Nanobody variants against the ubiquitin-like domain of rice Ras-group-related LRR protein 8

The target is the ubiquitin-like domain of plant intracellular Ras-group-related LRR protein 8 from Oryza sativa subsp. japonica.

Target sequence: PTITVQVKFGGRTIPVEVPAAATAADLKRLLQPLTNVLPRGQRLICKGKVLADAASLSSMQVVNGSKVMLMASQGLH

Starting nanobody, numbered sequentially along the chain: QLQLVESGGGLVQAGGSMRLSCAASRNIEYMYLGWHRQAPGKQRELVAKILLTYPSYADSVKGRFTISRDNTKNTVYLQMNSLKVEDTAVYYCAAREVTESEPYWGQGTQVTVSS

Structure prediction before any mutation:
């Protein structure tokens, strides 16, 4: 099973389908080619909480349709 | 544009094994990859899919089929064991961007399981 998250980045909304069991690290890997930002330069935020790399998206209450903010560190591409 | 070419199909006895391959024309590492099949007179059905390290299988093939990939060769595989006559179908490789709903499809390869 999968969920689709709505990733907000620089005024863009990028809908990304991910496995329900995926971690934040997995989502960052998928976002690298879409944003040209290396995973270590990404900070993902949902409902005011920063998503730790090892945490599953479901454990952080990220569900189908959730808005996830991507904040990029300068110079990490 | 992504091109997918399946190979490895053919005739096999029930209980046998067969491995299908799907060569992609470019990098597929971050794509949803899958195998579908269509038996005569039936709708195309999902058999297996994989994204990153997360495979998923149709109930009818769990424990018998294994999807895998080799990103260095841009190739996805379907290992089919304990084949049954009802596994007879044209098998299609599919690859889809995680941001898109429509996959790229291969031309298909026939798998025929005889009793």
């Amino acid at each position: 099973p999968t969920i689709t998250v709505q990733v907000k980045f620089g005024g863009r909304t990028i809908p990304v389908e991910v496995p329900a069991a995926a971690t934040a690290a997995d989502l960052k890997r998928l976002l690298q080619p879409l944003t040209n930002v290396l995973p270590r330069g990404q900070r993902l935020i949902c409902k005011g909480k920063v998503l730790a790399d090892a945490a599953s998206l479901s454990s952080m209450q990220v569900v189908n349709g959730s808005k996830v903010m991507l904040m990029a560190s300068q110079g990490l591409h | 544009q992504l091109q997918l070419v399946e190979s490895g199909g053919g005739l096999v006895q029930a209980g046998g094994s067969m491995r299908l391959s799907c060569a992609a024309s470019r990098n597929i590492e971050y794509m949803y990859l899958g195998w579908h099949r269509q038996a005569p007179g039936k709708q195309r059905e999902l058999v297996a899919k994989i994204l990153l390290t997360y495979p998923s299988y149709a109930d009818s093939v769990k424990g018998r089929f294994t999807i895998s990939r080799d990103n260095t060769k841009n190739t996805v595989y379907l290992q089919m064991n304990s084949l049954k006559v009802e596994d007879t179908a044209v098998y299609y490789c599919a690859a889809r961007e995680v941001t898109e709903s429509e996959p790229y499809w291969g031309q298909g390869t026939q798998v025929t399981v005889s009793s």

All structures and outcomes described here are computational predictions of the interface, not measurements.

The first design makes the edit L51S in the binder's CDR2, where Leu51 rests against Pro19 and Leu30 of the target. The edit is predicted to weaken binding, and the starting design is kept. Ser51 still reaches Pro19 but no longer touches target Leu30. Nearby, binder Tyr32 leaves target Thr2 and forms hydrogen bonds to the backbone of Glu17 and Val18. Those bonds apparently do not make up for removing a nonpolar side chain from between two nonpolar target residues.

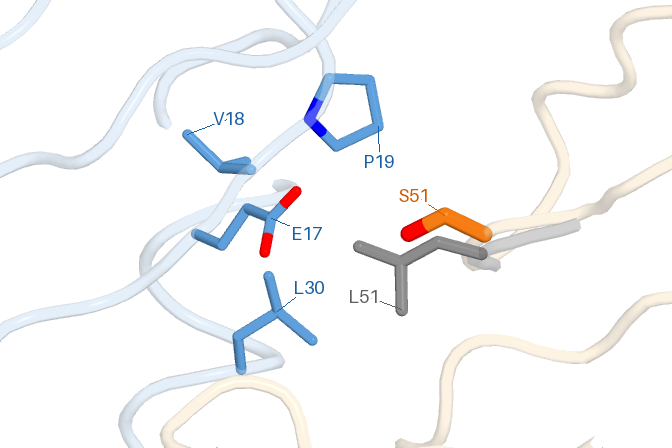
L51S is shown with target Glu17, Val18, Pro19 and Leu30, with the old side chain in gray, the new one in orange and the target's residues in blue. Each close-up shows one of several predicted models, with close polar atoms joined by dashes; only those that persist from model to model count as bonds in the text.

L52E changes the neighboring CDR2 leucine, which lies against Asp26 and Leu30 on the target's helix. This design scores far below the start, so Leu52 stays. The prediction does not settle on a reliable pose, leaving no new contacts to interpret. A plausible reason is that glutamate brings a negative charge toward Asp26 while taking away hydrophobic cover from target Leu30.

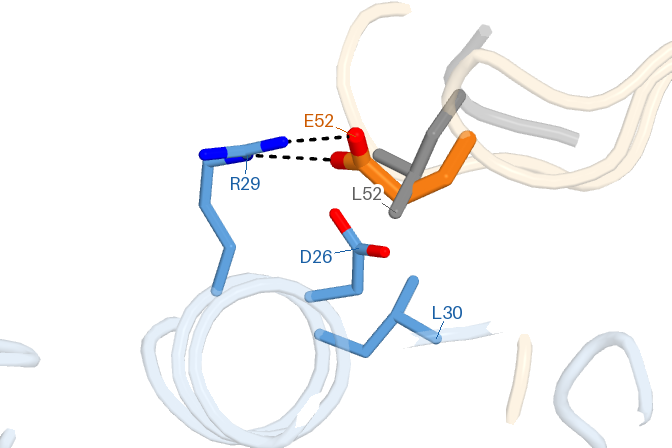
L52E is shown with target Asp26, Arg29 and Leu30.

In CDR3, R96N replaces an arginine that forms a salt bridge with target Glu17. The change is predicted to strengthen binding and is carried forward. Asn96 makes no consistent contact with the target, while binder Leu51 gains contact with target Val18 and binder Tyr32 loses Thr2. These contacts do not clearly explain the gain. The salt bridge may contribute little once the cost of desolvating and ordering a long, charged side chain is paid.

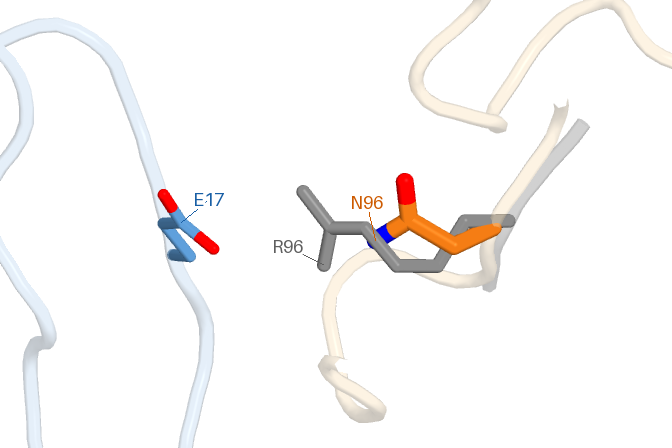
R96N is shown with target Glu17.

Y54R alters a CDR2 tyrosine that lies across target Pro19, Ala21, Ala22 and Asp26 and donates or accepts a hydrogen bond at Asp26. The result scores far below the best design so far, and the edit is dropped. Arg54 forms a salt bridge with Asp26 and still touches Ala22, but loses Pro19 and Ala21. Binder Leu52 picks up target Arg29. Charge pairing seems a poor substitute for a broad ring covering these small, nonpolar residues.

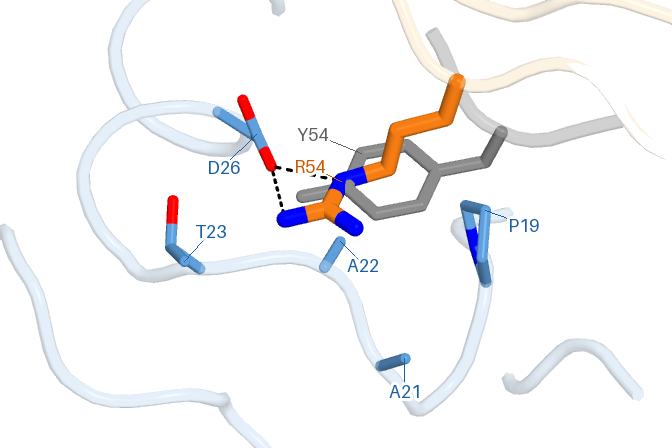
Y54R is shown with target Pro19, Ala21, Ala22, Thr23 and Asp26.

The next design carries Y30L in CDR1, where binder Tyr30 meets Arg29, Leu30 and Pro33 on the target's helical surface. It scores above the best design so far, and Y30L joins R96N. The binder's new leucine touches the same target residues, so the contacts alone do not account for the difference. A compact aliphatic side chain may fit this surface more comfortably, with no hydroxyl group to accommodate.

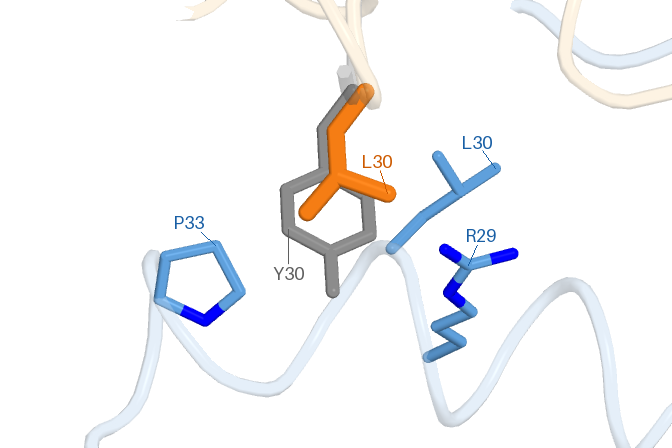
Y30L is shown with target Arg29, Leu30 and Pro33.

P55I replaces a CDR2 proline that has no lasting contact with the target. Predicted binding is essentially unchanged, and Pro55 is retained. Ile55 does not engage the target either. Elsewhere, binder Leu52 gains target Arg29 and binder Val98 gains target Leu30, while binder Leu51 loses Val18. The position probably tolerates the swap because it lies outside the contact surface.

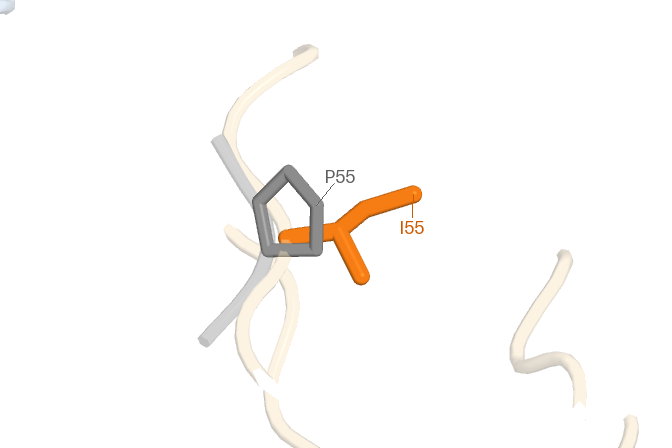
P55I is shown with no target residue near enough to be drawn.

Y32W enlarges a CDR1 aromatic residue that, in the best design so far, touches only target Glu17. This edit is predicted to strengthen binding and is kept alongside R96N and Y30L. Trp32 spreads over target Thr2, Glu17, Val18 and Pro19 and forms a hydrogen bond to the Glu17 backbone. Binder Lys49 also gains a hydrogen bond to Thr2. The indole likely suits these strands because it combines a wide, flat face with a hydrogen-bond donor.

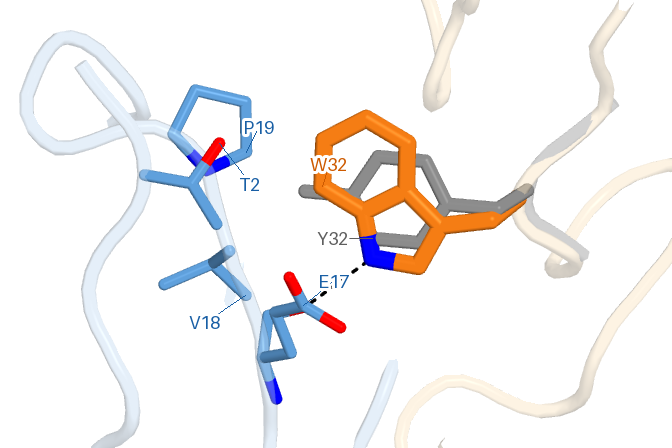
Y32W is shown with target Thr2, Glu17, Val18 and Pro19.

Y54N puts a small amide in place of the CDR2 tyrosine that covers target Pro19, Ala21 and Ala22 and hydrogen-bonds to Asp26. The design scores below the best so far and is set aside. Asn54 touches only Pro19, and the bond to Asp26 is gone. Although asparagine can form hydrogen bonds, it appears too short to span the target's loop and reach the helix.

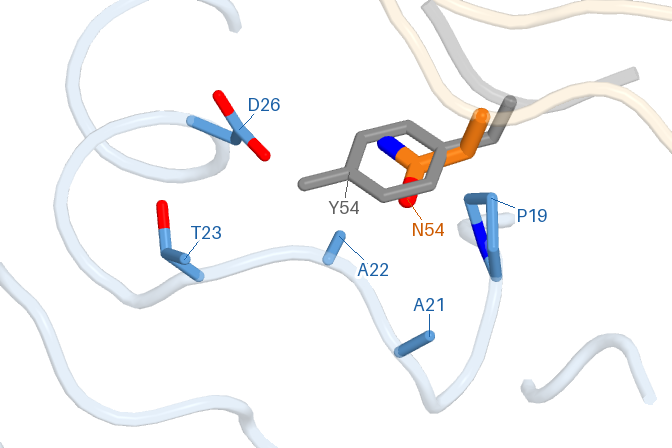
Y54N is shown with target Pro19, Ala21, Ala22, Thr23 and Asp26.

With L51F, an aromatic ring replaces the CDR2 leucine that now sits among target Val18, Pro19 and Leu30. Binding is predicted to weaken sharply, so Leu51 remains. Phe51 keeps Pro19 and target Leu30 but loses Val18, and the binder's own Leu30 loses contact with the target's Leu30. The rigid ring probably fits this space badly and disturbs its neighbors. Together with the serine result, this suggests that the site is sensitive to size and shape as well as hydrophobicity.

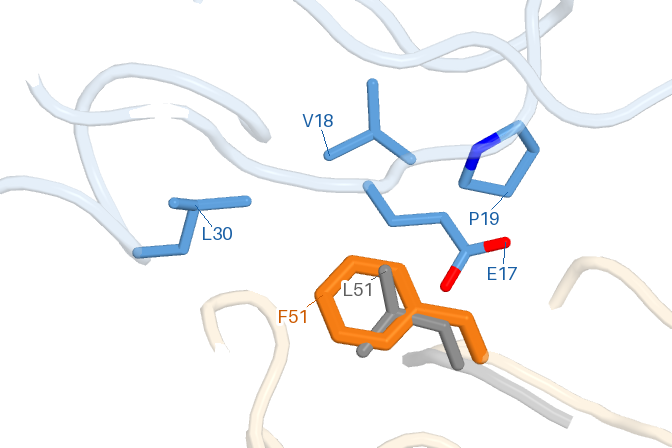
L51F is shown with target Glu17, Val18, Pro19 and Leu30.

T99S removes a methyl group from the CDR3 threonine that leans on target Leu34. This design scores about level with the best so far, which keeps Thr99. Ser99 maintains the contact with Leu34, suggesting that the methyl group adds little here.

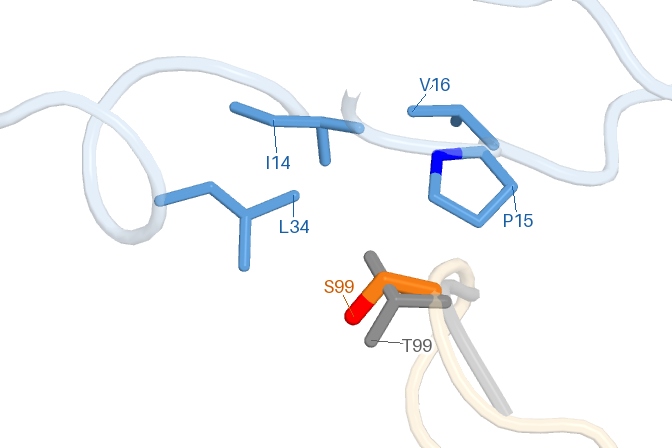
T99S is shown with target Ile14, Pro15, Val16 and Leu34.

V98R changes the adjacent CDR3 valine, whose side chain touches target Val16 and Leu30 and whose backbone hydrogen-bonds to that of Glu17. The edit is predicted to weaken binding and is not kept. Arg98 loses those interactions, touching target Leu34 instead and approaching the positive charge of target Arg12. Binder Thr99 moves from Leu34 to Pro15, bonding to its backbone, and binder Lys49 trades its bond to Thr2 for a salt bridge with Glu17. The likely costs are charge repulsion and the loss of a snug, backbone-paired fit along the target's strand.

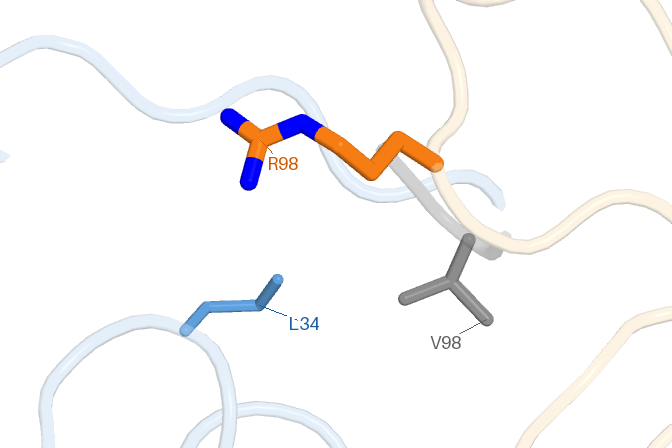
V98R is shown with target Leu34, with the old binder laid onto the new pose.

W32K substitutes lysine for the CDR1 tryptophan that covers target Thr2, Glu17, Val18 and Pro19 and bonds to the Glu17 backbone. It scores below the best design so far, leaving Trp32 in place. Lys32 contacts only Glu17, with which it forms a salt bridge. Binder Val98 gains contact with Glu17, but binder Lys49 loses its bond to Thr2 and binder Leu51 loses target Leu30. As at binder position 54, a complementary charge seems to be worth less than the surface a ring covers.

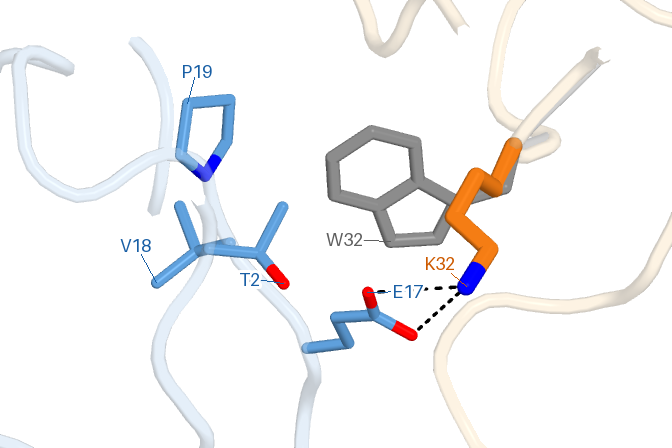
W32K is shown with target Thr2, Glu17, Val18 and Pro19.

In CDR2, T53E replaces a threonine that makes no stable contact with the target. The edit has little effect on predicted binding and is not carried forward. Glu53 comes near target Asp26, which is also negatively charged. The lack of a clear penalty may mean that the glutamate stays exposed enough for water to screen the repulsion.

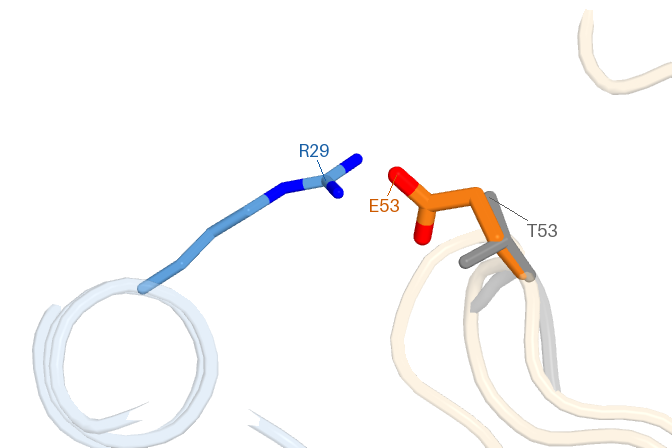
T53E is shown with target Arg29.

L52W places a large aromatic residue where binder Leu52 meets Asp26 and Leu30 of the target's helix. The design scores far below the best so far, and the leucine is retained. Trp52 keeps both contacts and adds target Ala22, but binder Leu51 loses target Leu30 and binder Tyr54 no longer lies against Asp26. Binder Lys49 switches from Thr2 to a salt bridge with Glu17. The indole appears to gain its extra contact by crowding other CDR2 side chains out of place.

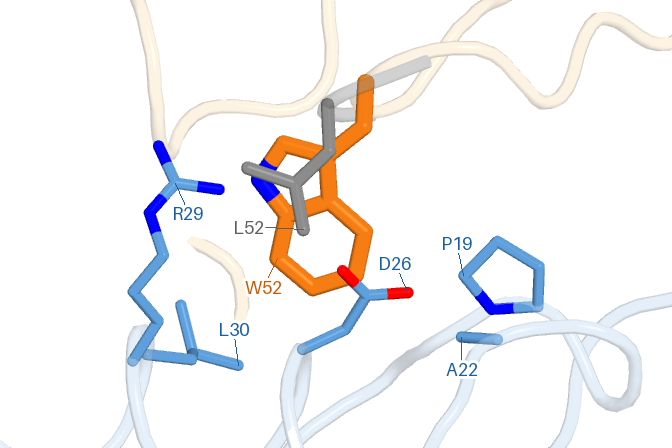
L52W is shown with target Pro19, Ala22, Asp26, Arg29 and Leu30.

Y54V puts a short, branched side chain in place of the binder tyrosine spanning target Pro19, Ala21, Ala22 and Asp26. The substitution is predicted to weaken binding, so Tyr54 stays. Val54 reaches only Pro19 and has no side-chain group to hydrogen-bond with Asp26. Nonpolar valine loses the same contacts as polar asparagine, which suggests that the site depends on tyrosine's combination of reach, flat surface and polar tip.

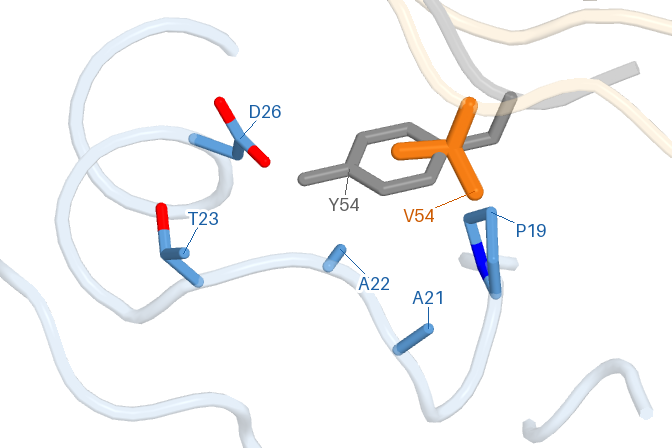
Y54V is shown with target Pro19, Ala21, Ala22, Thr23 and Asp26.

W32L exchanges the binder tryptophan lying over target Thr2, Glu17, Val18 and Pro19 for an aliphatic residue. This design scores below the best so far and is not adopted. Leu32 only grazes Glu17 and makes no hydrogen bond to its backbone, though binder Leu52 gains target Arg29 and binder Val98 gains Glu17. Hydrophobicity alone apparently cannot replace the indole's breadth and hydrogen bond.

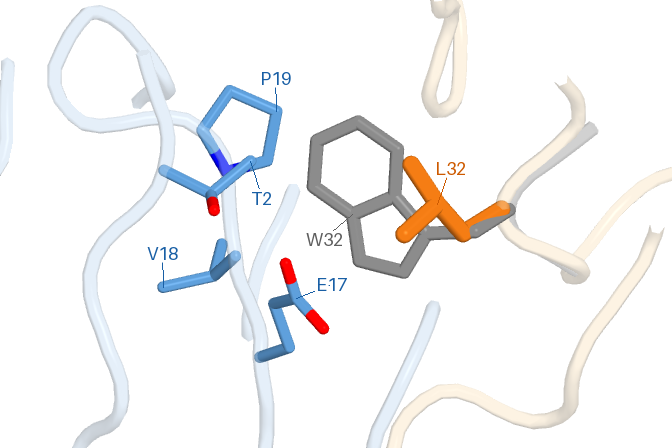
W32L is shown with target Thr2, Glu17, Val18 and Pro19.

The best design overall combines Y30L, Y32W and R96N. It scores far above the start, and its interface is predicted with confidence.

Final sequence: QLQLVESGGGLVQAGGSMRLSCAASRNIELMWLGWHRQAPGKQRELVAKILLTYPSYADSVKGRFTISRDNTKNTVYLQMNSLKVEDTAVYYCAANEVTESEPYWGQGTQVTVSS

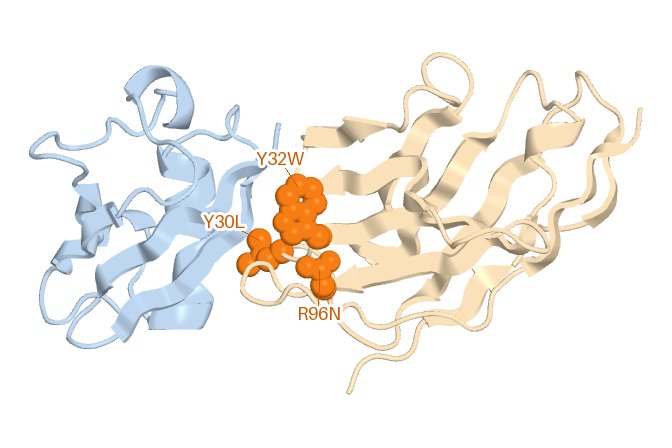
The final complex is shown with the target in pale blue, the binder in pale orange and the side chains changed by Y30L, Y32W and R96N as orange spheres.

Against this target, the predictions favor closely fitted nonpolar side chains supported by hydrogen bonds. Among the residues tried, tryptophan is preferred at binder position 32, covering the target's strands around Thr2 and Glu17 to Pro19. Tyrosine is preferred at position 54, stretching from target Pro19 over the loop to Asp26. Leucines at binder positions 30, 51 and 52 gather around the target's Leu30. Binder Val98 joins that cluster and pairs with the backbone of target Glu17, while either threonine or serine at position 99 serves against target Leu34. Binder Glu29 forms a salt bridge with target Arg29 and binder Lys49 bonds to Thr2, but neither is edited here, so their contributions are untested.

The predictions argue against bulky aromatics at binder positions 51 and 52, serine at 51, a negative charge at 52, arginine at 98, and giving up the rings at 32 and 54. Positions 53 and 55 are indifferent to the edits tried. Salt bridges to the target's acidic residues are not a reliable gain: lysine at 32 and arginine at 54 both form one yet score below the aromatics, and at 96 the predictions favor an asparagine with no steady contact over an arginine paired with Glu17.